# Mutating a minibinder against a thioesterase domain-containing protein

The target is a thioesterase domain-containing protein from Pseudomonadota.

Target sequence: MAFDMTMALVRPALKYALERNGHGAALGFTLDKLERGETHLTFPYREDLVGNPITGVVHGGTIVSLLDTACGCSAMTVQRKPSVTPTMDLRLDYMRPAQPYKPIYVEAKVYRQSSNVIFCRGVAWQDDKENPIAHCVANFMKVDSKSIQFRSIALKKLRHLMPWRQPSVNDSEQK

Starting binder sequence: SRRRLELYEAISEALSYLENVPENNVRIVIRDDDGNVVAEVRKDSEGRLRVRIRGKFFFFYLFH

Predicted complex (target, then binder):
């Protein structure tokens, strides 16, 4: 058995970043477990975060963000040297609406790696993991040193760096 | 950049809209400023909601 010094440093740093940084702080979720390739989050019910105080309904985008975050953390930590792993693709199926006034639990696990891609599954549930709110599959790109400049490019707008992606289609094709 | 947060908000609005329409086999496509599809929210033939996110670098905001 090898002591995992990297995870001993990464786990508290990532917990702080997720729980206190912008989106995570606003939602109030907690990082319950972080191991290499495995992440557990809890989104506790908080009255001050309810979008509709009469119904207590949790916004659907919250489930997506929890699963994307959990899968991303799992992808980030499965590599020997943890690093930012951009989402290539995430597909989520909603199975049932989230019940109000209850916490939401999320588990994400890496299940496969190829030379360039990390494959992750996630599930979100409340009372019964066998009857989840949603599940997803997500793919993440392993960061190549020659392509590390993604951060700069993304911050300077994708629209100027991918000219082949200029379709004229409306944002709501089926409305 | 806060584009990931804007994306989740757009997805949430799309989900809310589709939950309240009676039609199935409908979808909302979310595009970036260059017109590239970055997400799709749809209701399938059985009324089930599905979300797909596409992108090469949308999970980096955790470190900014």
């Amino acid at each position: 058995m090898a002591f995992d010094m990297t995870m001993a440093l990464v786990r508290p740093a990532l917990k702080y970043a997720l729980e206190r940084n912008g989106h995570g702080a606003a939602l109030g979720f907690t990082l319950d477990k972080l191991e290499r390739g495995e992440t557990h989050l809890t989104f506790p019910y908080r009255e001050d975060l309810v979008g509709n105080p009469i119904t207590g309904v949790v916004h659907g985008g919250t489930i997506v963000s929890l699963l994307d975050t959990a899968c991303g953390c799992s992808a980030m930590t499965v590599q020997r040297k943890p690093s930012v792993t951009p989402t290539m693709d995430l597909r989520l199926d909603y199975m049932r609406p989230a019940q109000p006034y209850k916490p939401i639990y999320v588990e994400a696990k890496v299940y496969r790696q190829s030379s360039n891609v990390i494959f992750c599954r996630g599930v979100a549930w409340q009372d019964d993991k066998e009857n989840p709110i949603a599940h997803c599959v997500a793919n993440f790109m392993k960061v190549d040193s020659k392509s590390i400049q993604f951060r700069s490019i993304a911050l300077k707008k994708l629209r100027h760096l991918m000219p082949w992606r200029q379709p004229s289609v409306n944002d709501s094709e089926q409305k | 950049s806060r584009r990931r947060l804007e994306l989740y908000e757009a997805i949430s609005e799309a989900l809310s809209y589709l939950e309240n329409v009676p039609e199935n086999n409908v979808r909302i496509v979310i595009r970036d400023d260059d017109g590239n599809v970055v997400a799709e929210v749809r209701k399938d033939s059985e009324g089930r909601l599905r979300v797909r996110i596409r992108g090469k670098f949308f999970f980096f905001y955790l470190f900014h």

All structures and binding effects described here are computed, not measured.

## S to L at position 12, G to Y at 35, F to M at 58

The starting binder is our template, the design each mutant is made from and compared with. Its helical S12 rests against target H59 and hydrogen-bonds to the G61 backbone. In its loops, G35 has no lasting contact and F58 grazes target P86. What happens to binding with these mutations?

Predicted binding gets weaker, and the mutant cannot be placed reliably on the target. Leucine may crowd the spot serine occupies, though the other mutations could contribute.

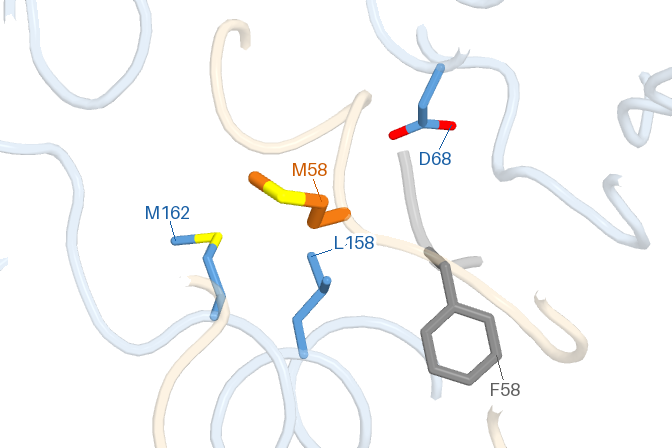
F to M at position 58 with target D68, L158 and M162, showing the old side chain in gray, the new in orange and target residues in blue. The close-ups each come from a single predicted structure, whose polar contacts are dashed; the text goes by what most predictions agree on, which may be fewer bonds.

## D to Y at position 33, V to W at 51

Binder D33 is a loop residue without a target partner. V51, on the third strand, touches target V64 and pairs with the L92 backbone. Are these mutations tolerated without loss of affinity?

No, predicted affinity falls sharply, and no dependable pose emerges. Tryptophan is probably too bulky where the strands meet, although it is not tested alone.

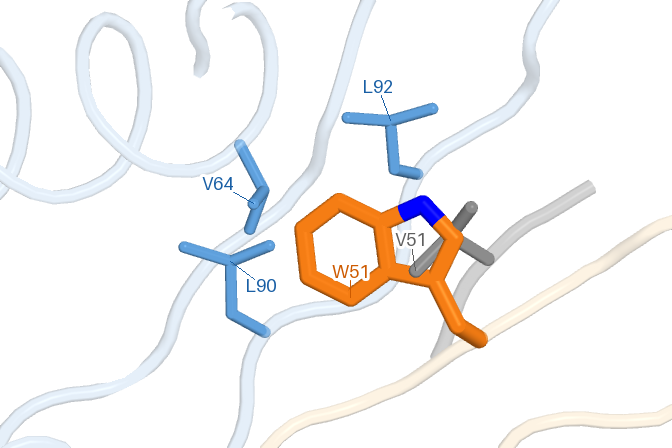
V to W at position 51, with target V64, L90 and L92.

## R to S at position 27, D to K at 33

Neither R27, on the binder's first strand, nor D33 holds on to the target. Does changing both leave affinity intact?

Yes, modelled affinity is about the same. The pose shifts, but neither replacement engages the target, which may be why the altered charges matter little.

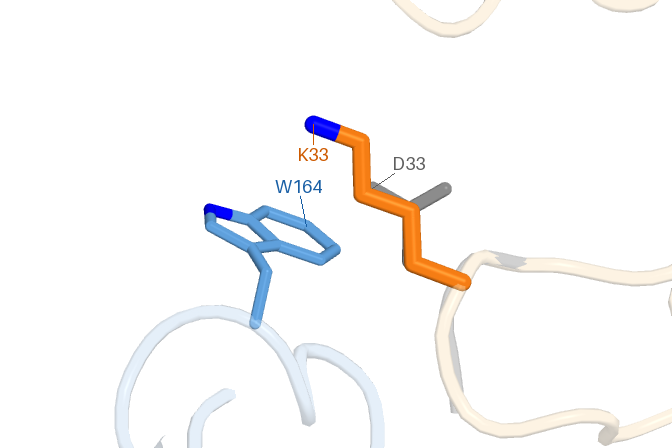
D to K at position 33 with target W164, the old binder overlaid on the new pose.

## R to K at position 50

On the binder's third strand, R50 lies against target D93 and forms a salt bridge with it. True or false: this mutant would outperform the template?

False, the two are predicted to tie. Lysine loses the packing but keeps the salt bridge, and binder F59 gains target C73 as the pose shifts. Either positive side chain seems to serve.

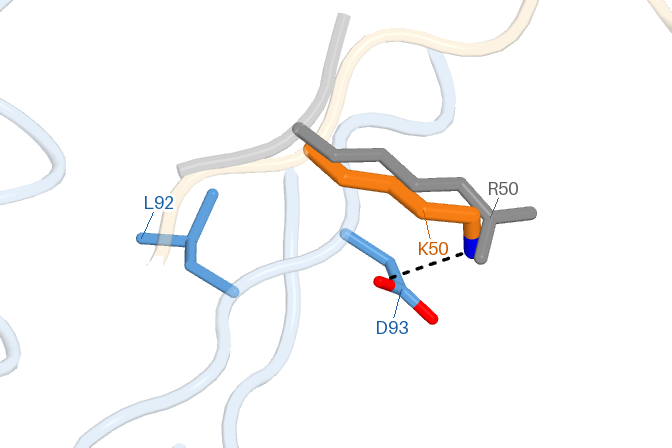
R to K at position 50, with target L92 and D93.

## R to M at position 27, D to M at 32, F to M at 57

Binder R27 and loop residue D32 lack stable contacts, while F57, in another loop, brushes target P86 and T87. How would you characterise the effect of three methionines?

Neutral: computed binding is essentially unaltered. M57 forms a backbone hydrogen bond with target T87, an interaction that needs no particular side chain, and the other two find no partner.

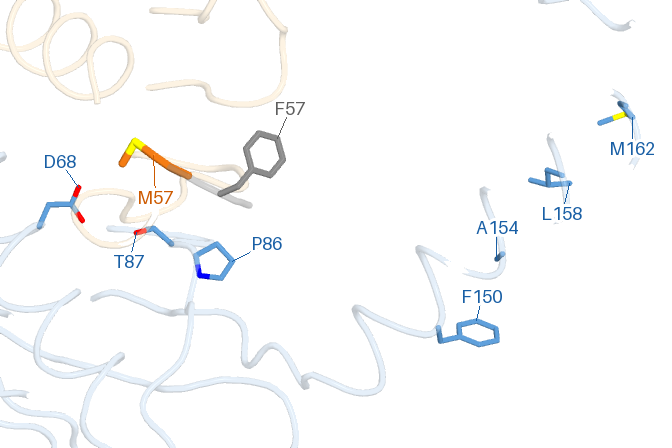
F to M at position 57, with target D68, P86, T87, F150, A154, L158 and M162.

## V to N at position 29, N to W at 36, K to L at 56

On the binder's first strand, V29 just reaches target E173. In its loops, N36 is unengaged and K56 skims target T87 and M141. What happens to binding if we change all three?

Nothing much, by prediction. N29 and L56 make only glancing contacts, W36 makes no lasting one, and binder L5 leaves target H23. The added hydrophobic surface apparently finds little to settle against.

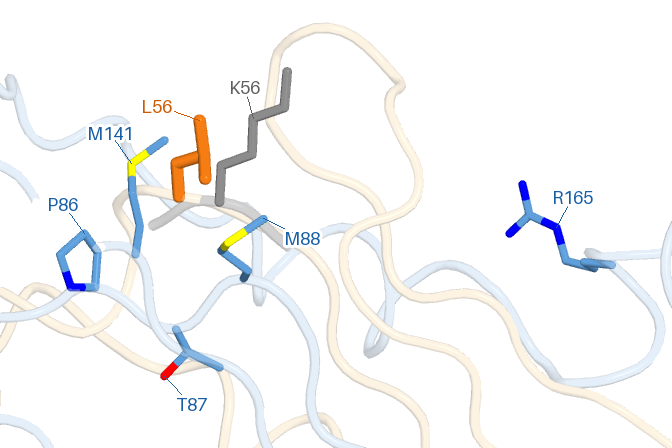
K to L at position 56, with target P86, T87, M88, M141 and R165.

## Y to Q at position 61

Y61, in the binder's second helix, leans on target H23. Does glutamine leave affinity intact?

Yes, predicted affinity holds. The binder takes a different pose, with Q61 against target V84, so the ring's contact with H23 looks dispensable.

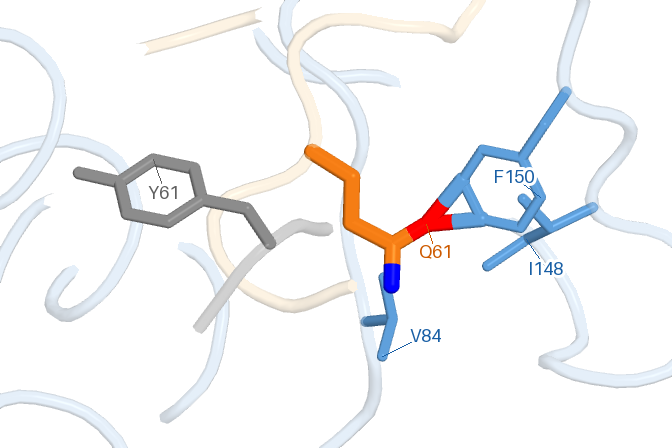
Y to Q at position 61 with target V84, I148 and F150, the old binder overlaid on the new pose.

## N to Q at position 36

This mutation lengthens a binder loop residue that has no regular target partner. True or false: the mutant would bind better than the template?

False, a tie is expected. Q36 stays unengaged. In the shifted pose, binder F59 meets target C73 and binder F63 meets target L14, without evident benefit.

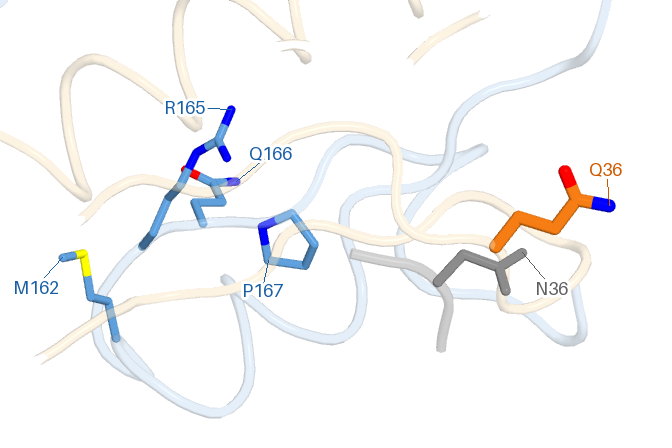
N to Q at position 36, with target M162, R165, Q166 and P167.

## S to Q at position 12, G to V at 55

Binder S12 contacts target H59 and G61, while G55, just past the third strand, shares a backbone hydrogen bond with target M88. Are larger residues tolerated here?

No, computed affinity drops, and the pose becomes uncertain. Glutamine may crowd position 12, or branched valine may resist a backbone shape that glycine allows. This mutant cannot separate the two.

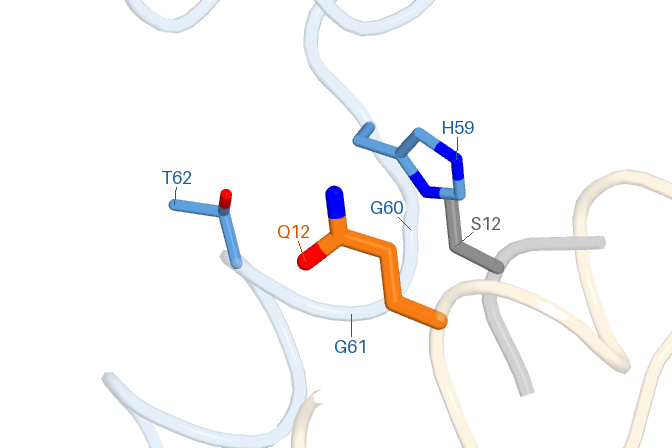
S to Q at position 12, with target H59, G60, G61 and T62.

## R to V at position 52, F to V at 57, F to Y at 59

The binder's strand residue R52 forms a salt bridge with target D89 and lies against the like-charged R91. Binder F57 brushes target P86 and T87, and helical F59 sits on target D68, T69 and G72. How would you characterise this combination?

Unfavourable: predicted binding suffers, with no trustworthy pose to inspect. Losing the salt bridge, removing a ring or burying a new hydroxyl could each be responsible.

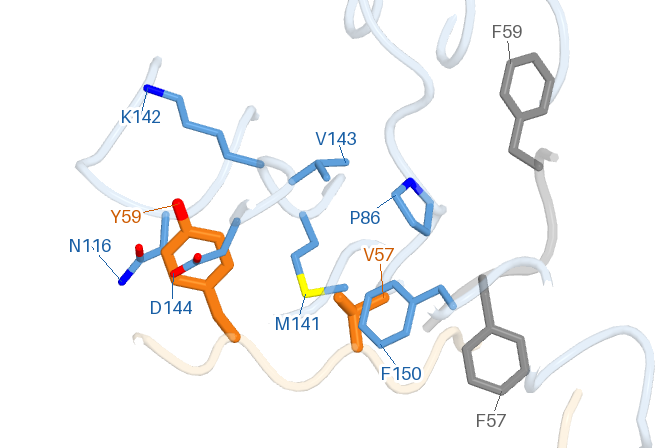
F to Y at position 59 and F to V at 57 with target P86, N116, M141, K142, V143, D144 and F150, the mutant overlaid on the earlier pose.

## S to G at position 12, K to P at 56

In the template, still the starting binder, S12 touches target H59 and hydrogen-bonds to G61, while K56 skims target T87 and M141. What happens to binding with glycine and proline?

Predicted binding improves greatly, and this mutant becomes the template. G12 lightly touches target V58, G60 and G61, P56 settles against target P86, and binder R50 keeps only its salt bridge to target D93. Glycine may let the helix fit more closely, and proline may stiffen the loop in a useful shape. Neither is tested alone.

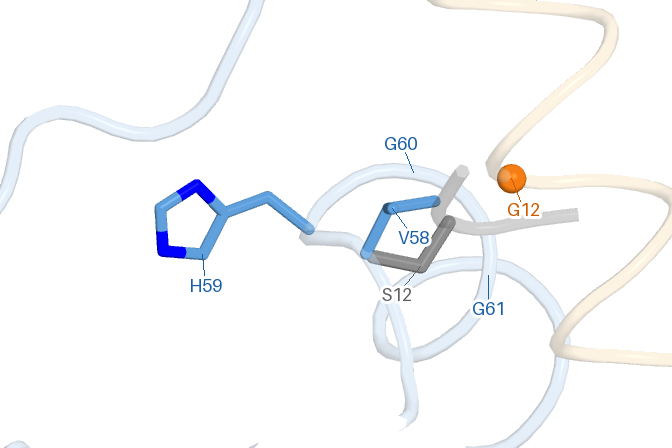
S to G at position 12, with target V58, H59, G60 and G61.

## Y to I at position 17, R to K at 50

Y17, in the binder's first helix, has no persistent contact, and R50 pairs with target D93. Are these mutations tolerated without loss of affinity?

Yes, modelled affinity is roughly unchanged, and the template stays. The binder's E6 picks up target M162, I17 remains unengaged and K50 preserves the salt bridge, again suggesting that charge is enough.

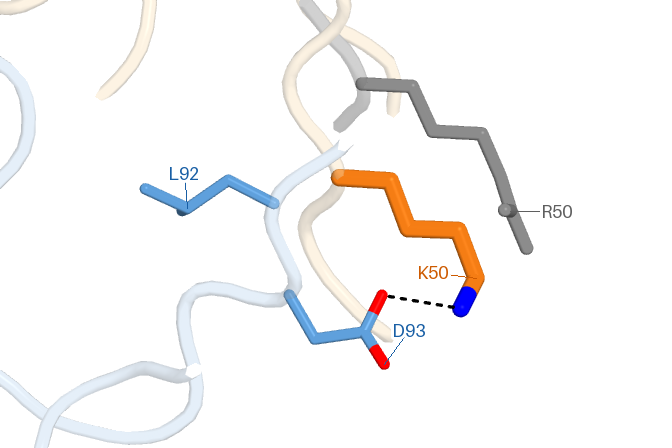
R to K at position 50, with target L92 and D93.

## R to N at position 2, L to W at 49

The binder's helical R2 has no stable partner. Its strand residue L49 both packs against target Y94 and pairs with that residue's backbone. Do these mutations leave affinity intact?

No, predicted affinity drops. W49 keeps both interactions and N2 makes none, so the contacts do not explain the loss.

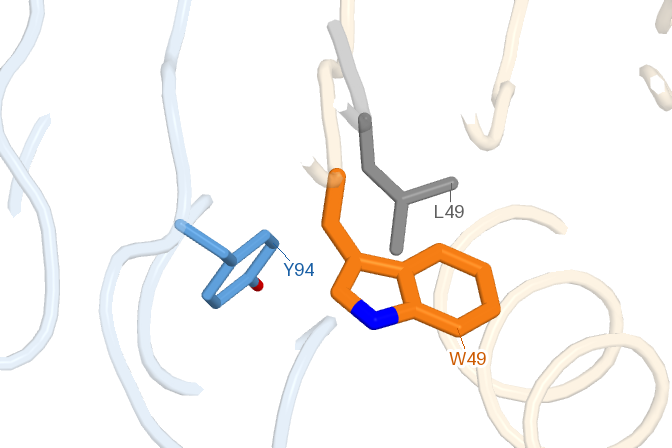
L to W at position 49, with target Y94.

## E to M at position 9, V to P at 29, R to K at 50

E9, in the binder's first helix, grazes target V58. Binder V29 now has no lasting contact, and R50 bridges to target D93. True or false: this mutant would outperform the template?

True, it is predicted to bind better, and all three mutations carry forward. M9 brushes target H59, P29 is unengaged, K50 keeps the bridge, and binder F59 gains target L18. Since lysine is neutral in earlier mutants, position 9 or 29 is the likelier cause, but the contacts leave this open.

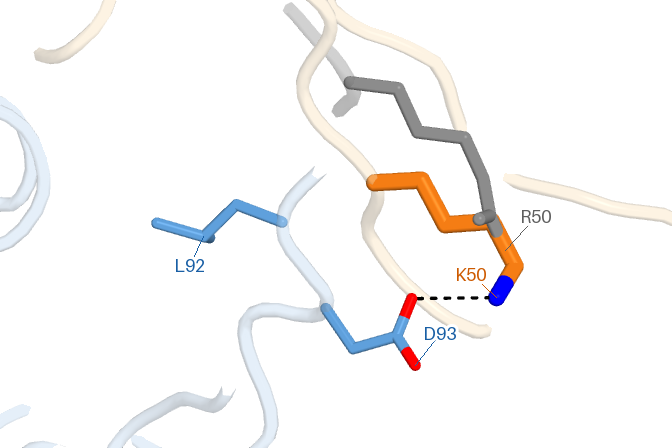
R to K at position 50, with target L92 and D93.

## F to Y at position 57

In this template, F57 shares a backbone hydrogen bond with target T87. How would you characterise the effect of adding a hydroxyl to its ring?

Favourable: computed binding improves, giving a new template. Y57 keeps the backbone bond, packs against target D68 and T87, and hydrogen-bonds to D68. Binder L5 and F58 gain target H23 and T85 respectively, while binder F59 loses target L18. The gain belongs to this single mutation, probably because a hydroxyl donor suits the aspartate and anchors the ring.

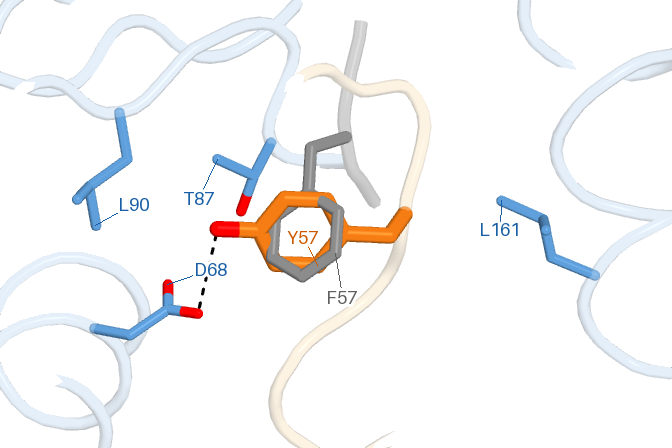
F to Y at position 57, with target D68, T87, L90 and L161.

## M to L at position 9, G to S at 12

Binder M9 now rests on target H59, and G12 lightly touches target H59, G60 and G61. What happens to binding if we introduce leucine and restore serine?

Predicted binding gets weaker. L9 loses hold of the target, S12 only grazes it, and binder L5 slips off target H23. This fits a preference for glycine at position 12, but losing methionine's reach could matter as much.

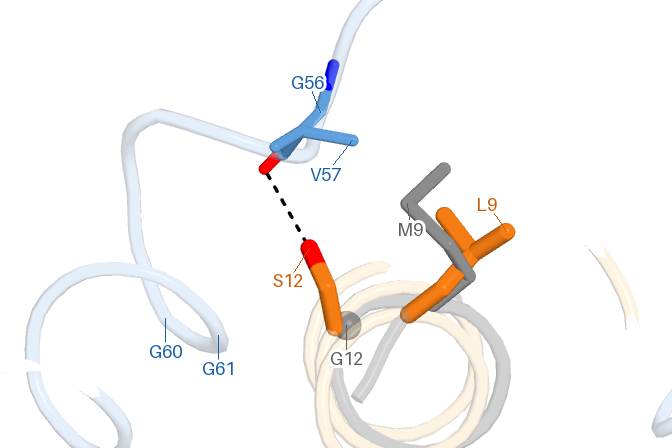
G to S at position 12 and M to L at 9 with target G56, V57, G60 and G61, the old binder overlaid on the new pose.

## L to F at position 62

L62, in the template's second helix, has no regular target contact. Is phenylalanine tolerated without loss of affinity?

Yes, with predicted affinity about unchanged, so the template stays. F62 reaches target S65, but a ring against a small polar residue may add little.

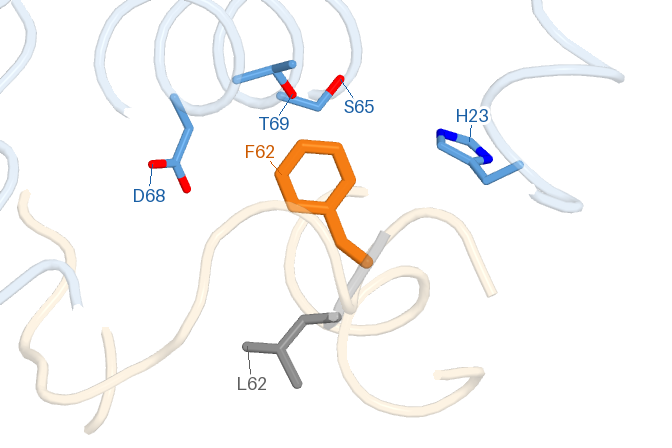
L to F at position 62 with target H23, S65, D68 and T69, the old binder overlaid on the new pose.

## What this target wants from a binder

The best design carries M9, G12, P29, K50, P56 and Y57. It is predicted to bind far better than the starting binder, with a confidently modelled interface.

Final sequence: SRRRLELYMAIGEALSYLENVPENNVRIPIRDDDGNVVAEVRKDSEGRLKVRIRGPYFFFYLFH

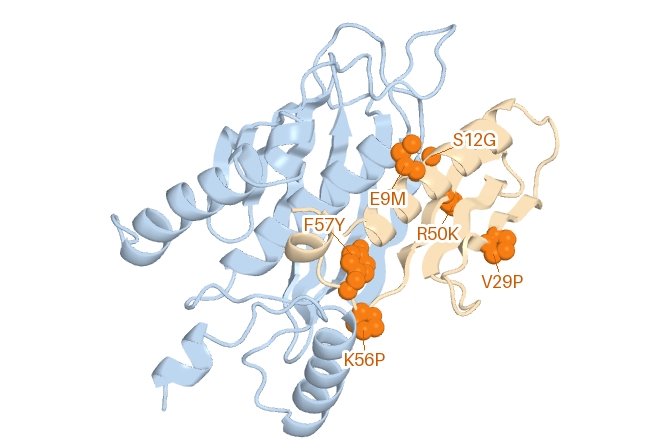
The final complex, with the target pale blue, the binder pale orange and side chains that differ from the start as orange spheres.

The predictions favour a binder that pairs along the target's strand: binder positions 49, 51, 53 and 55 make backbone hydrogen bonds with target Y94, L92, L90 and M88. The best design has moderate-sized hydrophobic residues at 49, 51 and 53, and glycine at 55. Positive side chains at 50 and 52 meet target D93 and D89, with lysine or arginine serving at 50.

In the binder's first helix, the favoured combination is glycine at 12 beside target G60 and G61, and methionine at 9 against target H59. Binder Y8 hydrogen-bonds to target D68, while leucines at 5 and 15 cover target H23 and Y94. Past the strand, the predictions favour proline at 56, tested only alongside G12, and tyrosine at 57 as another partner for target D68. Phenylalanines at 58 to 60 add hydrophobic packing.

The predictions discourage larger residues at 12, tryptophan at 49 or 51, valine at 55, and the joint replacement of R52, F57 and F59, though each warning comes from mutants with several changes. Mutations confined to positions without target contacts leave predicted binding about where it is.